# Side chains at the interface of a minibinder and a fungal cupin

An arginine projected from a strand of the target, a cupin type-2 domain-containing protein from Cutaneotrichosporon oleaginosum, placing a positive charge in a site rich in threonines, histidines and nonpolar residues. The binder facing it was a helical protein of 80 residues.

Target sequence: MAVTPSAARYITGHDASGKSVFLYEGAIPTFTAGLDAVTQHGLPWSAADPPDLADNTDTQLTTTTQIHTGAGSTARFLVVPPGNTAVMHRTATLDYIIIQKGEIVLELDDGSERVCREGDLVVQRGTNHAWHNRSDKPCQFYAIILTAPLPKINGKQLEASHA

Starting binder: GGFRSYWELVDIYVQILMLFEQYRKAEGEDREELEERIIDLMQQLDDKEMDKLMEIFVKNFPDEDDIEMFEELVEARKEQ

Structure prediction before any mutation:
Amino acid sequence: MAVTPSAARYITGHDASGKSVFLYEGAIPTFTAGLDAVTQHGLPWSAADPPDLADNTDTQLTTTTQIHTGAGSTARFLVVPPGNTAVMHRTATLDYIIIQKGEIVLELDDGSERVCREGDLVVQRGTNHAWHNRSDKPCQFYAIILTAPLPKINGKQLEASHA
Amino acid sequence: GGFRSYWELVDIYVQILMLFEQYRKAEGEDREELEERIIDLMQQLDDKEMDKLMEIFVKNFPDEDDIEMFEELVEARKEQ
Repeated sequence: MAVTPSAARYITGHDASGKSVFLYEGAIPTFTAGLDAVTQHGLPWSAADPPDLADNTDTQLTTTTQIHTGAGSTARFLVVPPGNTAVMHRTATLDYIIIQKGEIVLELDDGSERVCREGDLVVQRGTNHAWHNRSDKPCQFYAIILTAPLPKINGKQLEASHA
Repeated sequence: GGFRSYWELVDIYVQILMLFEQYRKAEGEDREELEERIIDLMQQLDDKEMDKLMEIFVKNFPDEDDIEMFEELVEARKEQ
């Protein structure tokens, strides 16, 4: 029996007097929204660059800002099921990834692979990659995504891509 | 150009699905407002991206009543 994935968020901010308070908390809704049609995504927070720390708007509930522009940062929660269909892709971002539960294989386009396990930190620096969950359990991870331009290497401008 | 990044597309899908979860339970003005927001997001998608969205939608909301409701939204998108 598969365990239903869950994670909670705690979002802080400021009240009208400037005192630190909790604004929003609770379970992170997830949806099967990956381009592979099986990876689940939650999007508990996003922020402009620079962030407006006085803006208490719950970005999880809003539809039209920060997320679509690719400017700024997002906090994401992903669930990759066993036997997923890996999709090689590159994004114009710097990604800080923490494996929360389970394990997953990271493949780079030089053909190398590494098994990333619970508690591991992965930093994706605009690299073309694919995730393979070859285990028998879901892999859950957080991804903190920062917008960043892709580099020009040896005269070649690297481009964002996905299948 | 015409390329939409992986995260940008995923985020549009997550937003539509999250709004639909609210929409299916909403009534009156709240429901109309949610409908407009869903259609506005759908207008950002091309035909291939809409086809993928339908595949994704069924994975999240397999109930036939939900699918019919979503197809009505897709039809409303075409009229705008």

All structures and changes in binding were computed predictions, and none was checked by experiment.

In the starting model, binder helix 1 supplied Asp11, which formed a salt bridge with that arginine, Arg76, and Trp7, which lay against it. Helix 3 ran beside the target loop spanning Phe31 to Ala37. Each round tested several substitutions together on the current lead, the best design up to that point.

## Round 1: Methionine in place of Phe3, tyrosine in place of Leu17 and Arg37

Predicted affinity was lower, so the starting design remained the current lead. In the binder's opening loop, Phe3 had covered target Ala160, Ser161 and His162, whereas flexible methionine found no lasting partner. Tyr17 still met target Phe31, but Tyr37 on helix 2 lost the arginine's hydrogen bond to the backbone of target Leu61. Either loss could have contributed.

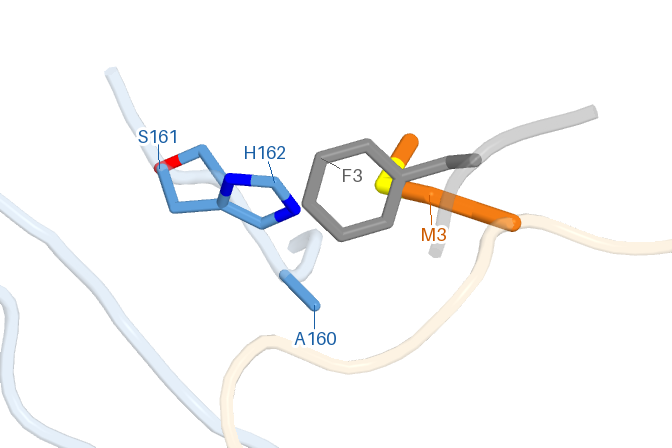
Methionine (orange) in place of Phe3 (gray), with target Ala160, Ser161 and His162 in blue. These views use one predicted model apiece and draw its polar contacts as dashes; the text counts only contacts that most of the models share.

## Round 2: Histidine in place of Met18, tyrosine in place of Lys59

This pair was computed to be unfavorable. On helix 1, His18 stayed against target Phe31 and exchanged Gln60 for Thr62, gaining a backbone hydrogen bond. On helix 3, Tyr59 touched target Thr32 and Val38 but gave up the lysine's bond to the Ala37 backbone. The new contacts apparently did not repay the old ones.

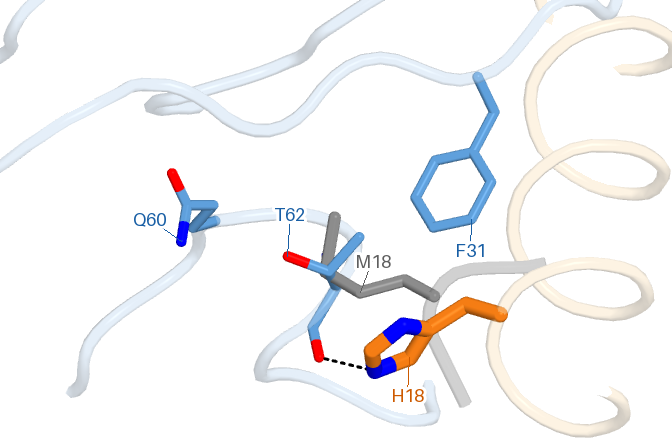
Histidine in place of Met18, with target Phe31, Gln60 and Thr62.

## Round 3: Arginine in place of Gln15, lysine in place of Glu55, leucine in place of Ile56

Predicted affinity was higher, and all three substitutions entered the current lead. Gln15 on helix 1 had simply rested against target Thr63. Arginine, longer and richer in hydrogen-bond donors, bonded to target Ser46 and Thr62 and to the backbones of Thr59 and Thr62.

On helix 3, Lys55 lost the glutamate's contact with target Ala37, while Leu56 reached target Thr32, Ala33 and Ala37, where isoleucine had met only Ala33. Both the new bonds and the broader packing plausibly helped.

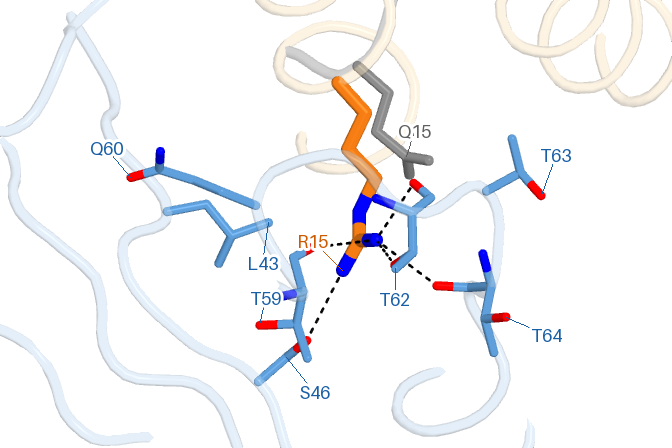
Arginine in place of Gln15, with target residues including Ser46, Thr59, Thr62 and Thr63.

## Round 4: Arginine in place of Gln22, phenylalanine in place of Leu56, isoleucine in place of Lys59

The variant had lower predicted affinity than the current lead. Arg22 kept the glutamine's contact with target Leu61. Phe56 traded target Ala37 for Gly34, and Ile59 traded it for Thr32. A rigid ring and a branched side chain may have fitted this loop less well than leucine and lysine.

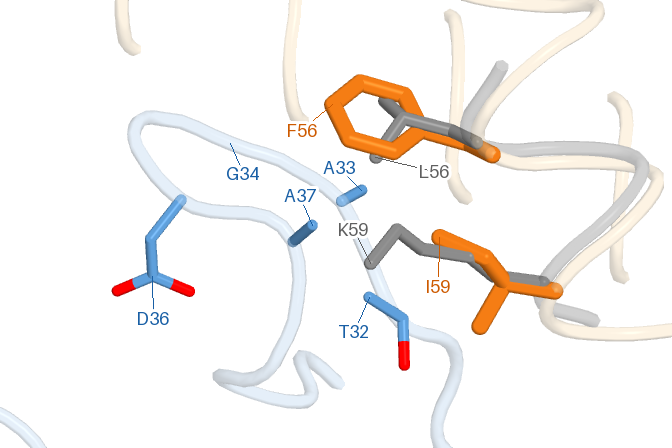
Phenylalanine in place of Leu56 and isoleucine in place of Lys59, with target Thr32, Ala33, Gly34 and Ala37.

## Round 5: Glutamine in place of Trp7, asparagine in place of Ile12, histidine in place of Asn60

These substitutions were computed to be strongly unfavorable, and the binder shifted on the target. Trp7 had lain against target Arg76, Thr91 and Ile145 and hydrogen-bonded to Thr91; the smaller glutamine merely touched Thr91. His60 on helix 3 lost the asparagine's bond to the target Thr32 backbone. Binder position 12 had no stable contact before or after, making the other two likelier causes.

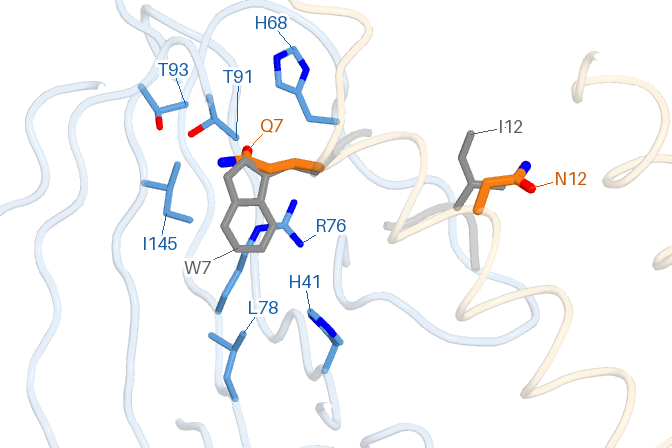
Glutamine in place of Trp7 and asparagine in place of Ile12, with target His68, Arg76, Thr91 and Ile145.

## Round 6: Histidine in place of Phe3, phenylalanine in place of Trp7, tyrosine in place of Ile12

Predicted affinity was essentially unchanged, and the current lead stood. Phe7 preserved the tryptophan's packing without its hydrogen bond, suggesting that the aromatic surface mattered more. His3 let go of the target's tail while Tyr12 gained target Thr65, so opposing effects might have cancelled.

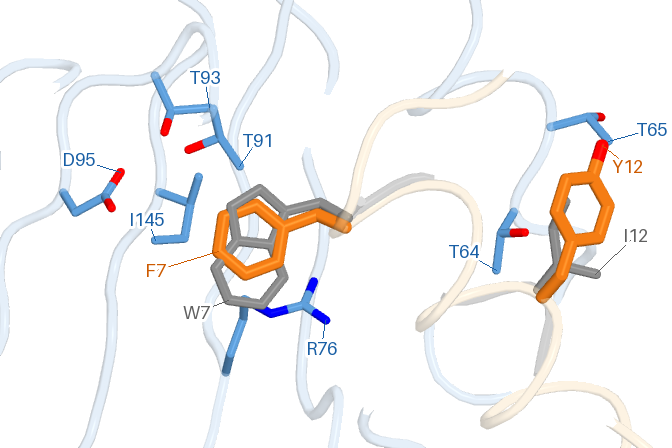
Phenylalanine in place of Trp7 and tyrosine in place of Ile12, with target Thr65, Arg76, Thr91 and Ile145.

## Round 7: Histidine in place of Tyr13, threonine in place of Gln22, tryptophan in place of Arg37

Much lower predicted affinity followed. The original side chains had touched target Leu35, Leu61 and Thr63, respectively. The variant could not be placed reliably on the target, so its contacts offered no explanation.

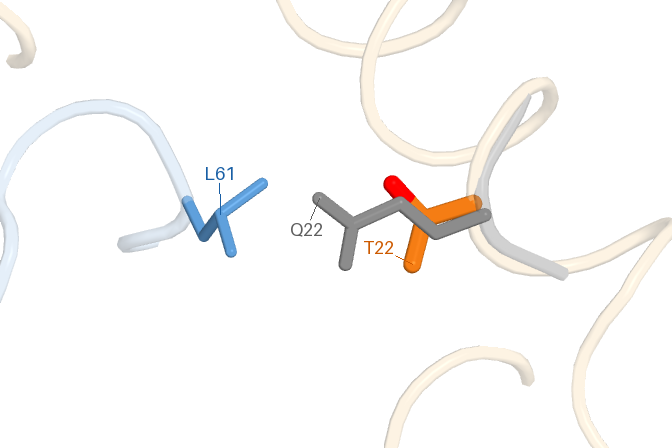
Threonine in place of Gln22 near target Leu61, with the variant overlaid on the earlier pose.

## Round 8: Isoleucine in place of Lys59, leucine in place of Asn60

The combination was computed to be highly unfavorable. Ile59 still met target Ala37, but Leu60 only grazed the loop. Although similar to asparagine in size, leucine lacks the amide that had bonded to the target Thr32 backbone. The binder moved and Trp7 parted from target Thr91, consistent with Asn60 helping to hold the whole interface in register.

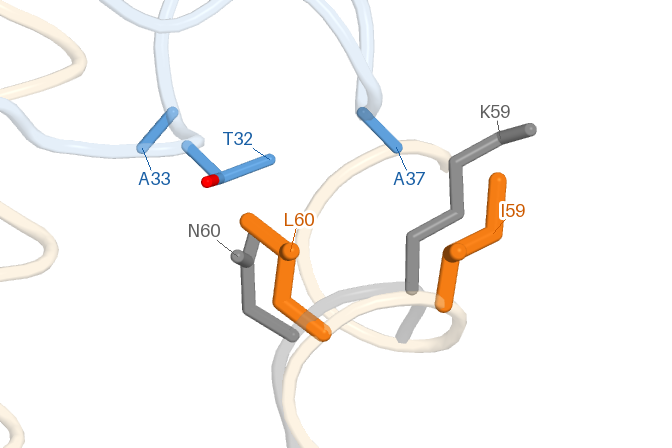
Isoleucine in place of Lys59 and leucine in place of Asn60 near target Thr32, Ala33 and Ala37, with the old binder overlaid on the new pose.

## Round 9: Glutamine in place of Arg37, leucine in place of Lys52

This pair was computed to be favorable and was carried into the current lead. On helix 3, Leu52 kept the lysine's contact with target Leu35 but not its backbone hydrogen bond. Gln37 only brushed target Thr63, against which arginine had rested, and Arg15 lost its bonds to target Ser46 and Thr62. Pairing two leucines may have buried nonpolar surface without the cost of desolvating a charge, although the contacts did not fully explain the gain.

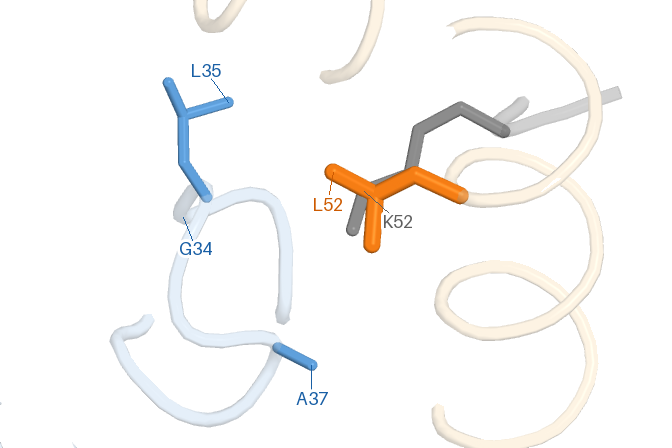
Leucine in place of Lys52, with target Gly34, Leu35 and Ala37.

## Round 10: Lysine in place of Phe3, isoleucine in place of Val10, aspartate in place of Glu21

The computed effect was neutral, and nothing was retained. Phe3 had already lost its stable contacts in the current lead, and lysine added none. On helix 1, Ile10 met target Leu35 and His41 as valine had, while either acid at position 21 only skimmed target Phe31.

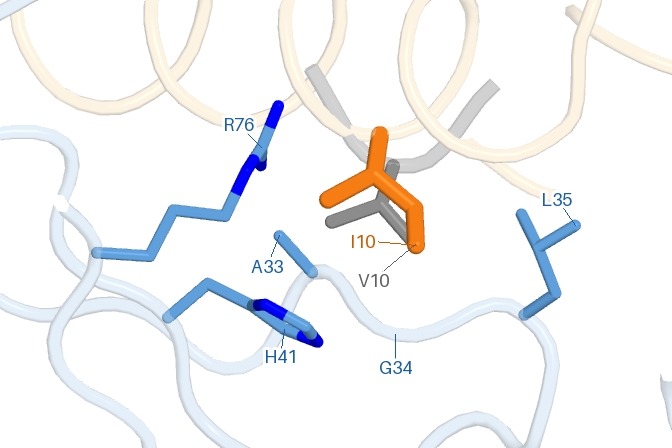
Isoleucine in place of Val10, with target Leu35, His41 and Arg76.

## Round 11: Valine in place of Leu17, lysine in place of Leu52, methionine in place of Asn60

Predicted affinity was far lower, and the binder changed position. Val17 left target Phe31 for Ala33, and Lys52 left target Leu35 for the Ala163 backbone. Met60 lay along the loop without bonding to target Thr32. Because earlier leads had accommodated Lys52, the shorter side chain at 17 or the missing amide at 60 seemed more likely to account for the shift.

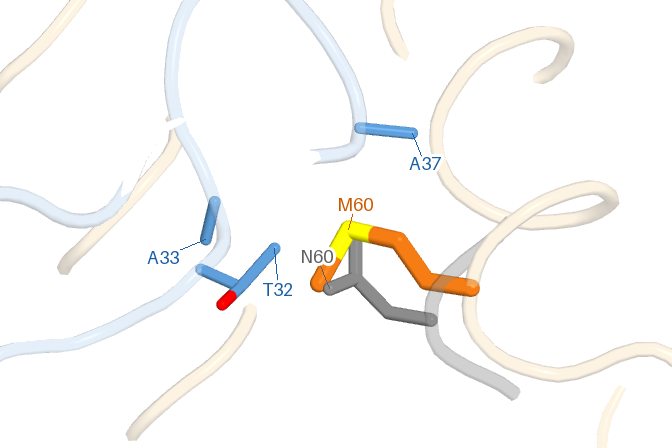
Methionine in place of Asn60 near target Thr32, Ala33 and Ala37, with the old binder overlaid on the new pose.

## Round 12: Tyrosine in place of Glu8 and Leu19, glutamate in place of Leu17

These helix 1 substitutions were computed to be very unfavorable, and no dependable arrangement of the complex emerged. Glu8 had contacted target His68, Leu19 had grazed target Thr63, and Leu17 had leaned on target Phe31. Burying a carboxylate against that ring would probably be costly, but the tyrosines could not be ruled out.

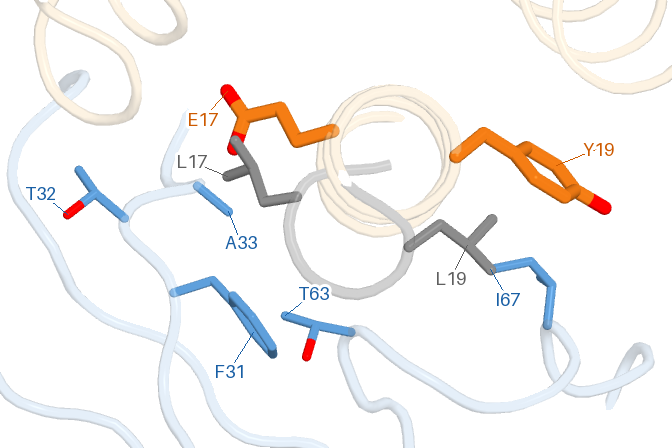
Glutamate in place of Leu17 and tyrosine in place of Leu19, with target Phe31, Thr63 and Ile67.

## Round 13: Isoleucine in place of Val10, methionine in place of Leu17, glutamate in place of Asp30

Predicted affinity stayed about level, leaving the current lead in place. Ile10 again kept the valine's partners, and Met17 maintained nonpolar contact with target Phe31, apparently an adequate replacement for leucine. Position 30 on helix 2 made no lasting contact with either side chain.

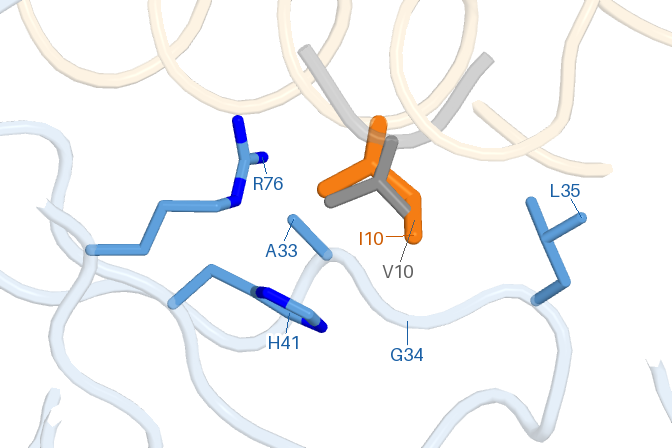
Isoleucine in place of Val10, with target Ala33, Leu35 and His41.

## Round 14: Isoleucine in place of Ser5, glutamate in place of Met18, asparagine in place of Glu21

The result was lower predicted affinity. Binder positions 5 and 21 lost only marginal contacts. Glu18 kept the methionine's neighbors, target Phe31 and Gln60, but its charge may have suited the phenyl ring poorly. Elsewhere, Tyr6 lost target His89, and Trp7 lost its bond to target Thr91.

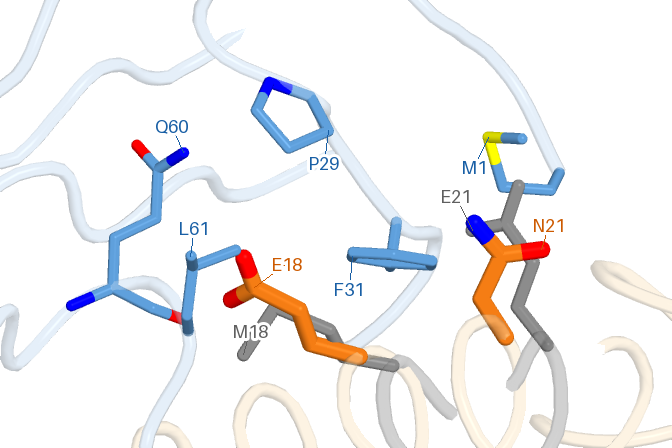
Glutamate in place of Met18 and asparagine in place of Glu21, with target Phe31, Gln60 and Leu61.

## Round 15: Glutamine in place of Tyr6, histidine in place of Arg15, valine in place of Leu52

This set was computed to be unfavorable. Gln6 retained target Leu35, His89 and His162 and added Thr91, though without an aromatic face. His15 bonded to the target backbone at Thr62, where arginine had bridged Thr59 and Gln60. Val52 seemed too short to reach target Leu35. Any of these smaller side chains could have been responsible.

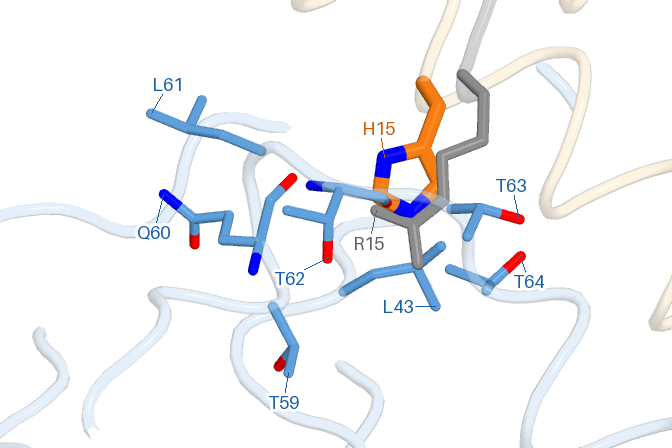
Histidine in place of Arg15, with target Thr59, Gln60 and Thr62.

## Round 16: Leucine in place of Tyr13, proline in place of Asn60

Predicted affinity was much lower. Leu13 lost the tyrosine's contact with target Leu35, and Pro60 lost target Phe31 and Thr32, including the backbone bond. Proline, which has no backbone amide hydrogen, may also have distorted helix 3.

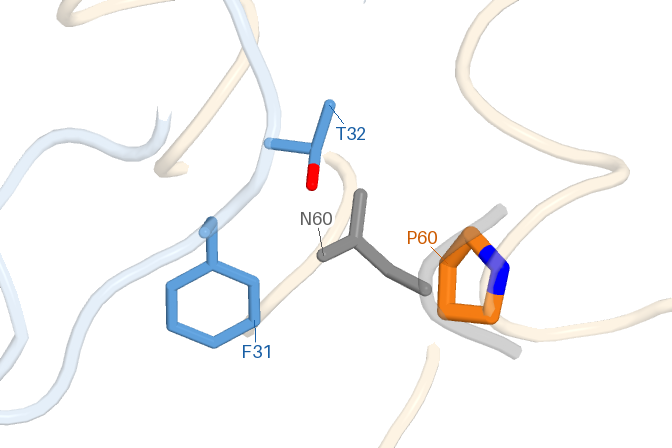
Proline in place of Asn60, with target Phe31 and Thr32.

## Round 17: Isoleucine in place of Val10, tyrosine in place of Arg15, asparagine in place of Asp46

No clear change in affinity was predicted, and the current lead was kept. Tyr15 bonded to the target backbone at Thr59 and Thr62 and lay against Leu43, Thr62 and Thr63, plausibly making up for the arginine. Ile10 behaved as before, and binder loop position 46 stayed out of contact.

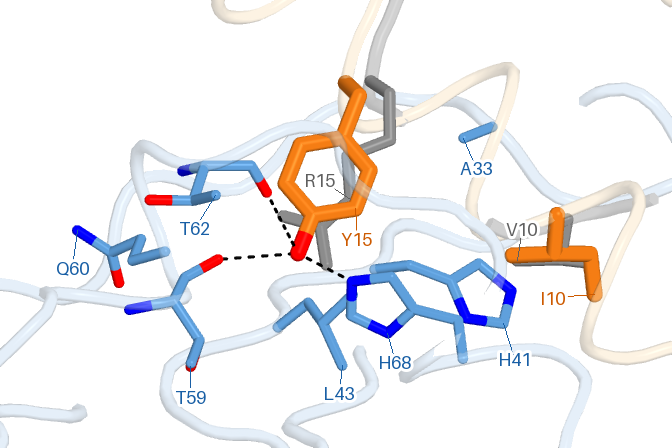
Tyrosine in place of Arg15 and isoleucine in place of Val10, with target His41, Leu43, Thr59 and Thr62.

## The final design and the target's preferences

The best design came from round 9, with higher predicted affinity than the start and a confidently modelled interface. It carried Arg15, Lys55 and Leu56 from round 3, together with Gln37 and Leu52.

Final binder: GGFRSYWELVDIYVRILMLFEQYRKAEGEDREELEEQIIDLMQQLDDKEMDLLMKLFVKNFPDEDDIEMFEELVEARKEQ

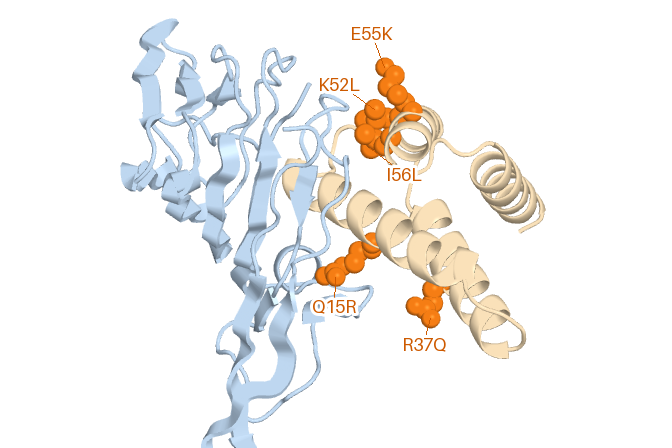
The final complex, with the target pale blue, the binder pale orange and side chains that differ from the start as orange spheres.

Because no substitution was tested alone, the preferences at individual positions remained inferences. On binder helix 1, the predictions favored an aromatic ring at 7 against target Arg76 and Ile145, valine or isoleucine at 10, and a long hydrogen-bond donor at 15, either arginine or tyrosine. Beside target Phe31, they favored leucine or methionine at 17 and methionine at 18. The best design also kept Tyr6 and Tyr13 against target Leu35, along with the salt bridge from Asp11, which was never varied.

On helix 3, the predictions favored leucines at 52 and 56 against the target loop, lysine at 59, and especially asparagine at 60, bonded to the target Thr32 backbone. They argued against acidic side chains at 17 and 18, against shortening the residues around target Leu35, and most consistently against replacing Asn60, since every variant that lacked it had far lower predicted affinity.